Designing a minibinder against a bacterial IrrE N-terminal-like domain

The target is a bacterial protein containing an IrrE N-terminal-like domain, and the sequence used here may be just one domain of it.

Target sequence: MKFTVKDERTESQITFFLGTSLKTCNTFAKKKLKIDNAFPDNTEDMEGLSYMFQGKAVVWIHHNNIGDSVKLYKILLHEILHCCFHFDSYWEDDEKPIKYDICVKSEANIIGFAEYFFGKTIEKIINHVKKKK

The site takes in a stretch of strand and loop from Asp7 to Ser12, a loop running from Trp91 to Ile98, and helical residues including Phe87, Asp88, Lys105, Asn109 and Phe113. The binder is a helical miniprotein of 90 residues.

Starting binder sequence: VDEWPVNQILKHVRKETKDLMKEYKKEGNEKKYKKLEKLLKKVEETMEVGLEEALGNMDDLFEEFKKLAKGTEFDNIYDKLKKMLKAAKQ

All structures and binding outcomes here are computational estimates, and none has been measured. Each trial makes one or two swaps in the template, the best design so far, and is judged against it.

The first trial makes K11M and K22D in the binder's first helix. The starting design has no reliable placement on the target, so neither lysine has contacts to assign. Predicted binding is reduced, and the swaps are dropped. The variant cannot be placed reliably either, leaving the decline unexplained.

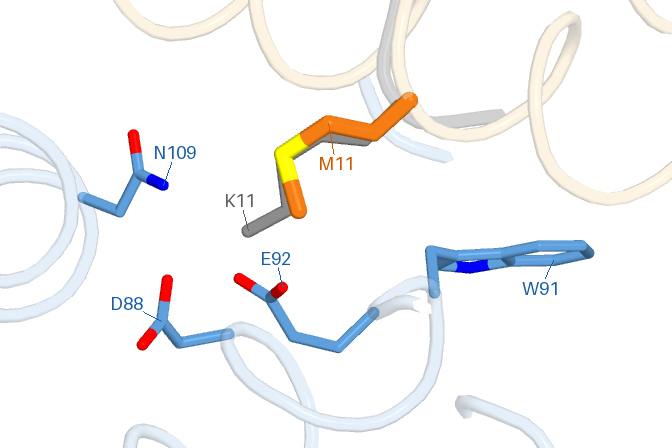
K11M near target Asp88, Trp91 and Glu92, with the old side chain gray, the new one orange and target residues blue. Throughout, dashed lines are the polar contacts of just the one model drawn; the text follows the consensus of the predictions, so the two can differ.

The second trial makes H12R in the same helix, where the histidine likewise has no defined partner. Computed binding goes up sharply, and this design becomes the template. The binder now takes a definite position, with Arg12 forming a salt bridge to target Glu11 and lying against target Trp91. Arginine probably suits this spot because it is long and dependably charged, able to reach the acid while covering part of the ring.

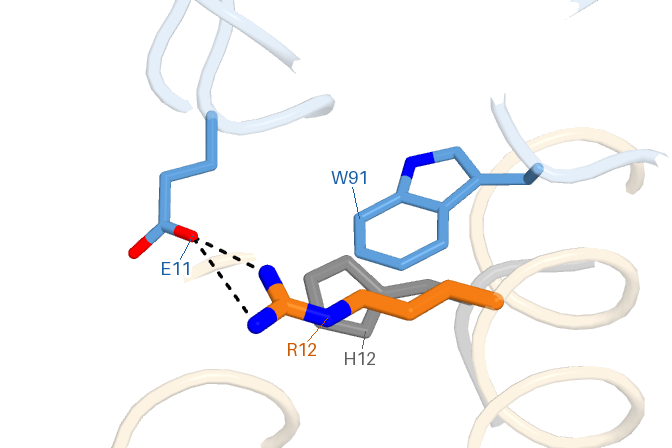
H12R beside target Glu11 and Trp91.

The third trial pairs K11Q with A87I. Binder Lys11 forms salt bridges with target Asp88 and Glu92 and hydrogen-bonds to the Asp88 backbone, while Ala87, in the fourth helix, rests on target Glu8 and Arg9. The variant is expected to be a much weaker binder and is set aside. It has no dependable docking position. Lost charge or crowding by the branched isoleucine could be responsible.

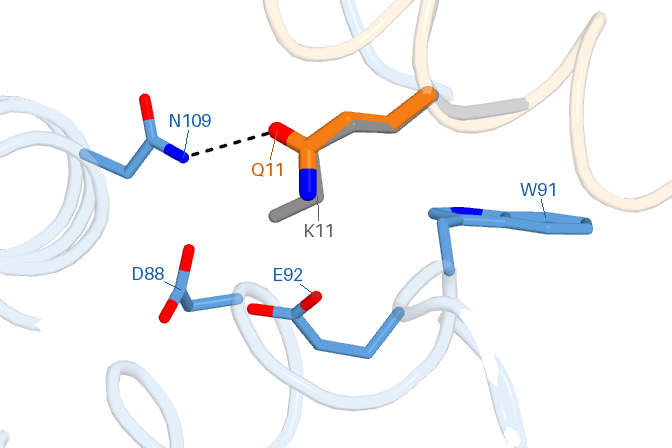
K11Q with target Asp88, Trp91, Glu92 and Asn109.

The fourth trial combines K15V and M84E. Binder Lys15 lies on target Trp91, and Met84 fits against target Arg9, Thr10 and Glu11. Predicted binding falls steeply, so the template stands. The binder's placement again becomes uncertain. A glutamate beside target Glu11 may be repelled, though the short valine may also cover Trp91 poorly.

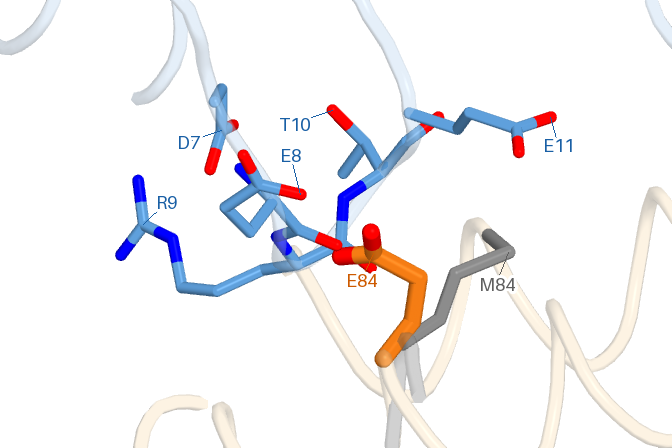
M84E laid onto the earlier design's pose, beside target Asp7 through Glu11.

In the fifth trial, K83R replaces a binder lysine that forms a salt bridge with target Glu8. The design is inferior by the score and is not kept. Arg83 only grazes target Glu11, although binder Gln8 gains packing against target Asn109. The missing bridge is the likely cost: preserving a charge does not guarantee preserving its partner.

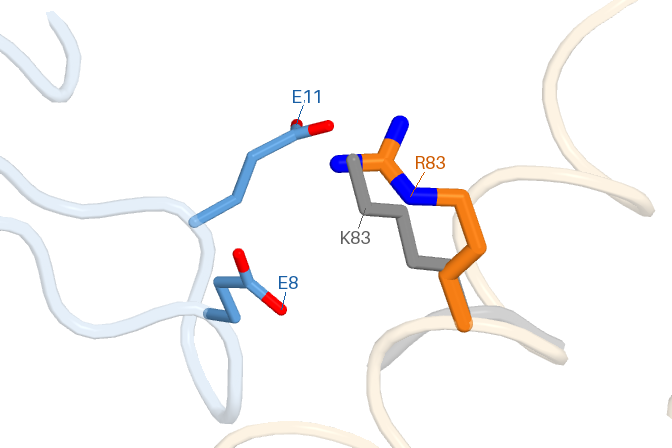
K83R with target Glu8 and Glu11.

The sixth trial makes M84K and A87L, at two binder positions that together cover target Glu8 through Glu11. The pair is predicted to impair binding severely and is discarded. Leu87 keeps the alanine's partners. Lys84 hydrogen-bonds to the target's Glu8 backbone and touches Glu11 but leaves Arg9 and Thr10, while binder Lys80 loses its salt bridge to Glu11. New polar links to target Lys105 and Asn109 apparently cannot make up for the disturbed patch.

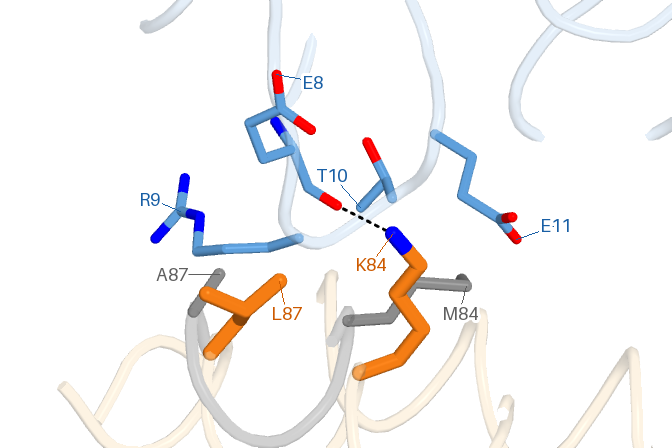
M84K and A87L beside target Glu8, Arg9, Thr10 and Glu11.

The seventh trial introduces N7D and K11T. Binder Asn7 only brushes target Lys105, whereas Lys11 bridges target Asp88 and Glu92. Computed binding goes down sharply, and the template is retained. No reliable complex emerges. Threonine is short and neutral, which makes the loss of those bridges a plausible cause, but the aspartate may contribute.

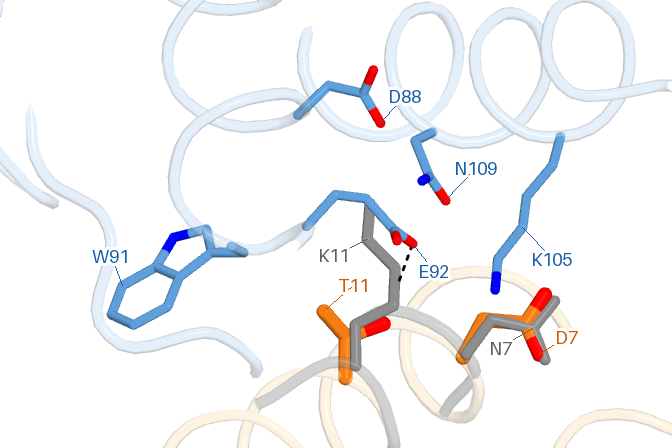
K11T and N7D near target Asp88, Glu92 and Lys105.

The eighth trial makes Q8Y and M47Q. Binder Gln8 touches target Thr10 and Phe113 and hydrogen-bonds to Asn109 and the Phe87 backbone. Met47, in the binder's second helix, bonds through its own backbone to target Lys105. Predicted binding is improved, and both swaps enter the template. Tyr8 keeps the Phe87 bond and nestles among target Thr10, Phe87, Trp91 and Phe113, while Gln47 retains the backbone bond. Nearby, binder Lys11 settles against Trp91, and Arg14 trades target Glu92 for Asp93. Fuller aromatic packing is the likeliest benefit, although the trial does not separate the swaps.

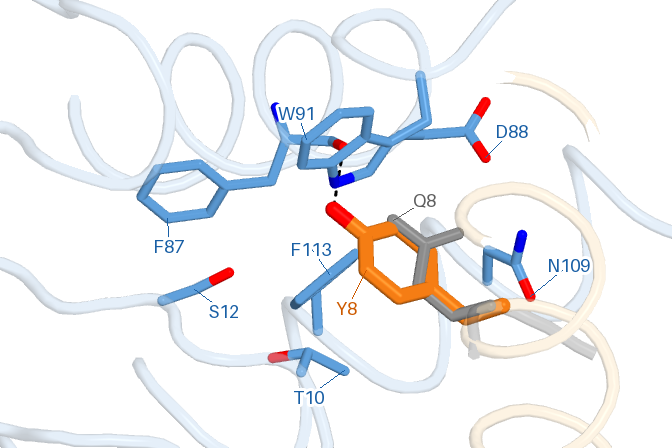
Q8Y among target Thr10, Phe87, Trp91 and Phe113.

The ninth trial makes E30K and N76K, in the binder's second and fourth helices. Neither original residue has a lasting contact with the target. The variant is expected to be a weaker binder and is dropped. The lysines make no lasting contact either, so the contacts do not explain the result.

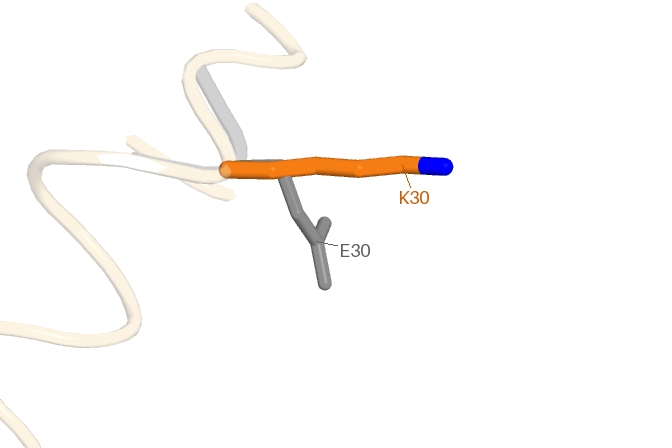
E30K, with no target residue close enough to be drawn.

The tenth trial tests K11H alone. The binder's lysine holds target Asp88 and Glu92 and leans on Trp91. Predicted binding is greatly reduced, and lysine stays. His11 touches Trp91 and hydrogen-bonds to its backbone but engages neither acid, and binder Tyr8 loses its packing against target Phe87. This single swap suggests that position 11 needs reach and positive charge.

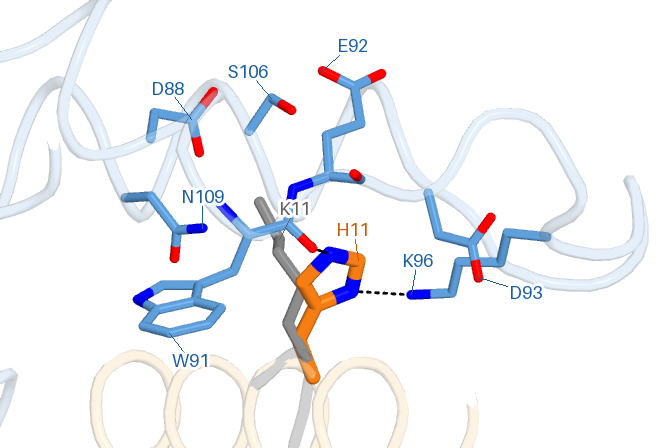
K11H with target Asp88, Trp91 and Glu92.

The eleventh trial changes the binder's opening loop with V1Q and D2E. Val1 has no steady partner, and Asp2 pairs with target Arg9. The result is far inferior by the score, and neither swap is kept. Glu2 preserves the salt bridge and Gln1 remains free. Binder Lys15 loses packing on target Asp93 and Lys80 its bridge to target Glu11, while Tyr8 gains a hydrogen bond to target Trp91. These shifts do not clearly explain so large a drop.

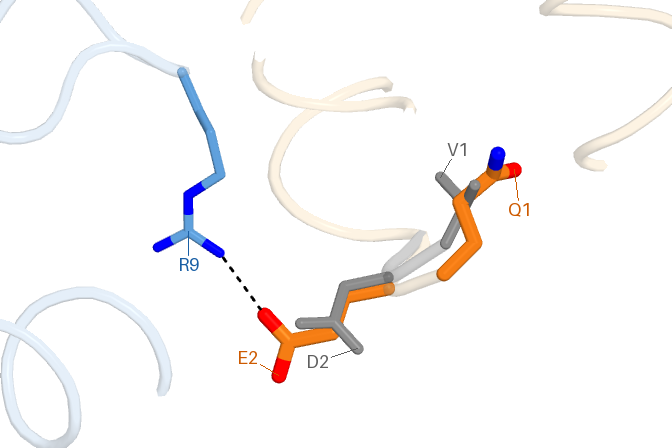
D2E and V1Q beside target Arg9.

The twelfth trial makes K18L and E23L. Binder Lys18 forms salt bridges with target Asp93 and Glu95, while Glu23 has no regular contact. Computed binding goes up, and both leucines are carried forward. Leu18 rests against target Asp93 and Lys96, and Leu23 stays off the interface. Binder Arg14 gives up its Asp93 bridge, but exchanges a close approach to the charge of Lys96 for a bond to its backbone and joins Lys11 against target Ile98. Better packing and less crowding of positive charges may outweigh the lost bridges, though Leu23 could also help by favoring the helix.

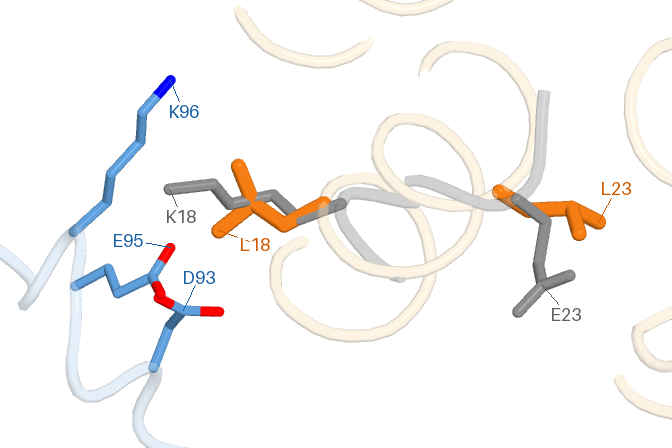
K18L and E23L with target Asp93, Glu95 and Lys96.

The thirteenth trial combines R12S and K80L. Both original binder residues form salt bridges with target Glu11, and Arg12 also lies on target Trp91. The variant is expected to be a far weaker binder and is rejected. Ser12 still touches Trp91 and Leu80 still touches Glu11, but both bridges vanish, as does one between binder Lys22 and target Glu95. Binder Lys83 now pairs with Glu11, apparently an inadequate substitute.

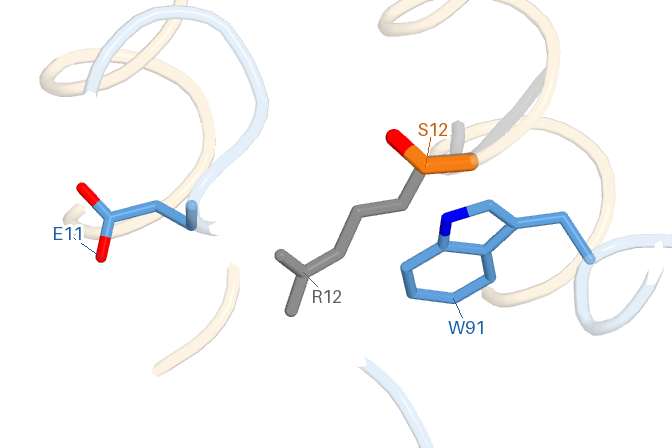
R12S beside target Glu11 and Trp91.

The fourteenth trial makes W4Y and R12G. Binder Trp4 spreads over target Thr10, Ala108, Asn109, Gly112 and Phe113, and Arg12 spans target Glu11 and Trp91. Predicted binding is reduced, leaving the template in place. Tyr4 hydrogen-bonds to target Asp7 and Arg9 and reaches Tyr116, but leaves Thr10 and Ala108. Gly12 scarcely meets Trp91, and binder Tyr8 lets go of target Phe87. Losing the arginine could account for the decline, so the merit of Tyr4 remains open.

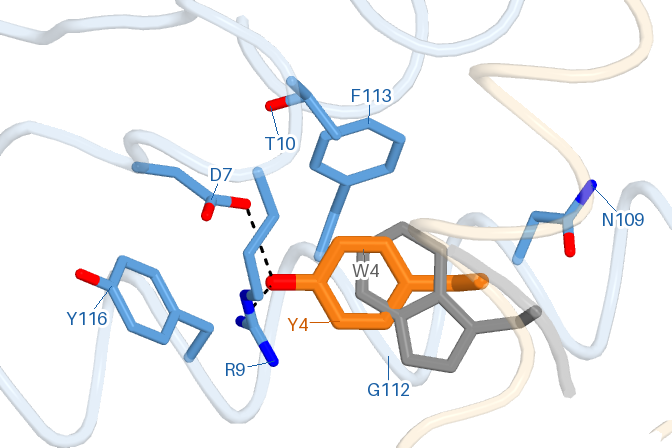
W4Y among target Asp7, Arg9, Phe113 and Tyr116.

The fifteenth trial pairs Y8F with A88L. Binder Tyr8 sits in the target's aromatic cluster and bonds to the Phe87 backbone, while Ala88 touches target Arg9. Predicted binding is essentially unchanged, as is the template. Phe8 loses Phe87 but keeps target Thr10, Trp91 and Phe113, and Leu88 stays on Arg9. The ring may matter more than its hydroxyl, although new links from binder Asp2 to target Lys105 and Asn7 to target Asn109 could mask a cost.

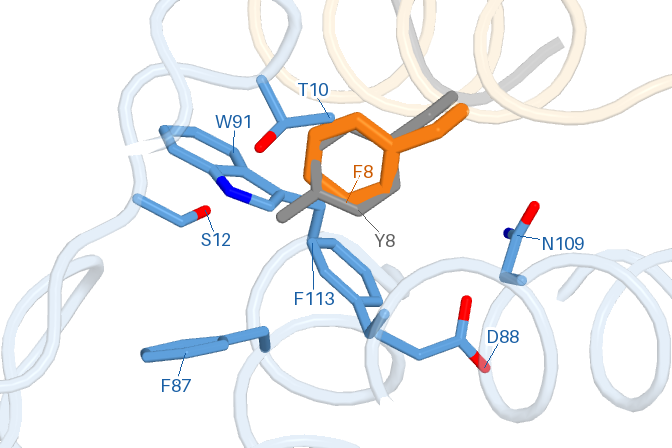
Y8F among target Thr10, Phe87, Trp91 and Phe113.

The sixteenth trial introduces W4L and P5Y. Binder Trp4 covers the target helix around Gly112, and Pro5 rests on target Arg9. Computed binding drops steeply, and the pair is dropped. The binder can no longer be placed with confidence. Leucine may be too small for the surface that tryptophan covers, or replacing proline may alter the start of the binder's helix.

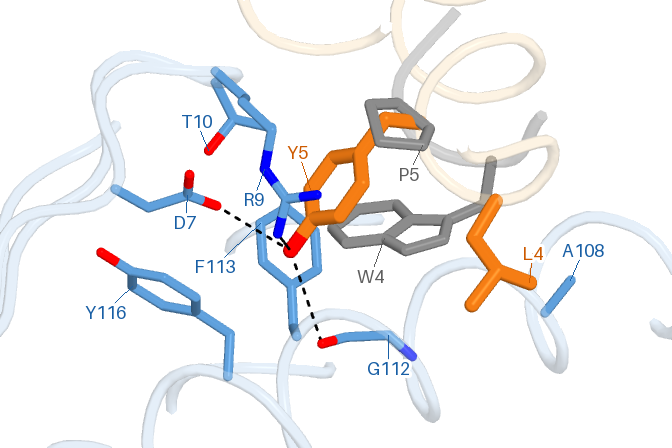
W4L and P5Y near target Arg9, Thr10, Gly112 and Phe113.

The seventeenth trial makes N7E and R12M. Binder Asn7 lies against target Lys105, and Arg12 engages target Glu11 and Trp91. The swaps are predicted to impair binding greatly and are not adopted. Glu7 gains a salt bridge to Lys105 and Met12 maintains contact with Trp91, but Glu11 loses its bridges to binder positions 12 and 80. Binder Lys15 also loses its bridge to target Asp93. As with serine, touching the ring without pairing with the acid seems insufficient.

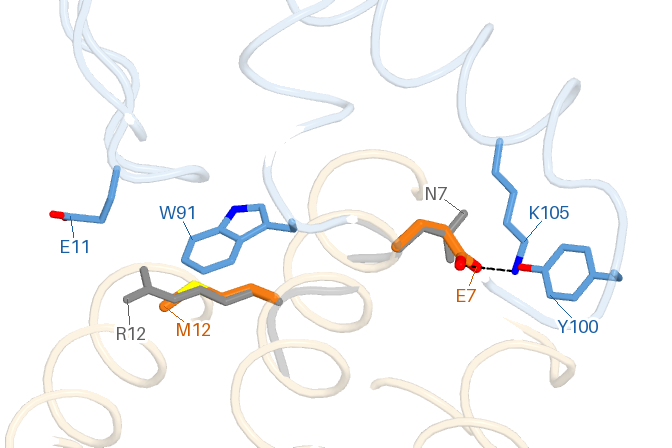
R12M and N7E with target Glu11, Trp91 and Lys105.

In the eighteenth trial, E48Y replaces a binder glutamate lying near the like charge of target Asp101. Computed binding holds about level, so the template keeps Glu48. Tyr48 hydrogen-bonds to Asp101 and packs against it and target Ile102, while binder Lys11 loses its bridge to target Glu92. The gain and loss may cancel.

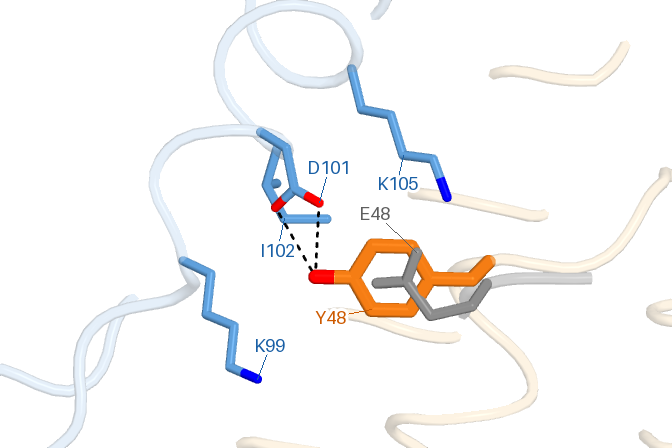
E48Y beside target Asp101 and Ile102.

The nineteenth trial makes Q47M and M84Q. Binder Gln47 bonds through its backbone to target Lys105, and Met84 covers target Arg9 through Glu11. The design is about equal by the score, and the template stays. Met47 keeps the backbone bond and adds contact with target Tyr100, while binder Glu48 no longer crowds target Asp101. Gln84 preserves methionine's contacts and hydrogen-bonds to the Arg9 backbone. A neutral side chain of similar length thus appears acceptable at 84.

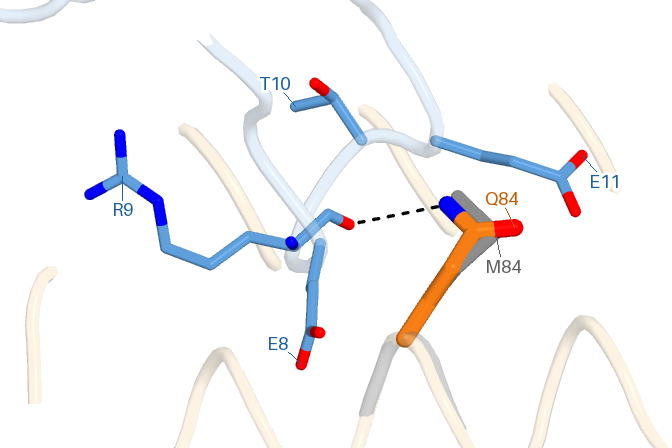
M84Q with target Arg9, Thr10 and Glu11.

The best design overall comes from the twelfth trial and carries Q8Y, H12R, K18L, E23L and M47Q. It has a confidently modelled interface and is expected to be a much stronger binder than the starting design.

Final binder sequence: VDEWPVNYILKRVRKETLDLMKLYKKEGNEKKYKKLEKLLKKVEETQEVGLEEALGNMDDLFEEFKKLAKGTEFDNIYDKLKKMLKAAKQ

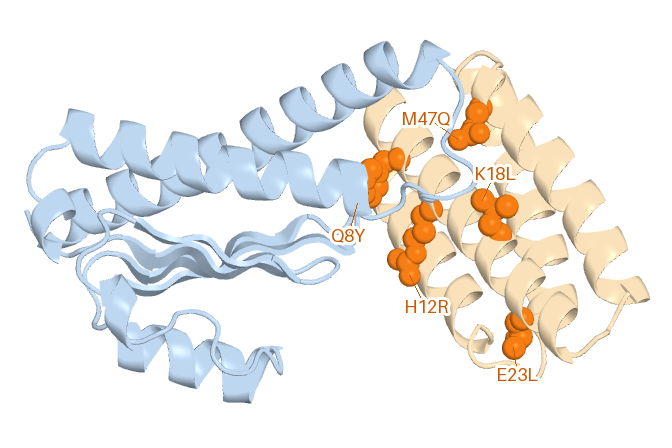
The whole final complex, with the target pale blue, the binder pale orange and side chains that differ from the start as orange spheres.

The predictions favor a binder whose first helix offers long, positive side chains to the acids around target Trp91. The clearest evidence, from single swaps, is for Arg12 against target Glu11 and Lys11 against target Asp88 and Glu92. The same helix appears to benefit from aromatic rings, with tryptophan at 4 over target Gly112 and Phe113, and tyrosine or phenylalanine at 8 beside Trp91. Leucine fits at 18 near target Lys96. These latter preferences rest on paired swaps and are less certain.

On the fourth helix, which covers target Glu8 through Glu11, the predictions favor lysines at 80 and 83 and a neutral methionine or glutamine at 84. Charge at 84 and bulk at 87 appear only in much poorer designs, though always alongside another swap. Above all, the predictions argue against short or neutral side chains at binder positions 11 and 12, and against assuming that a swap is harmless because it preserves charge.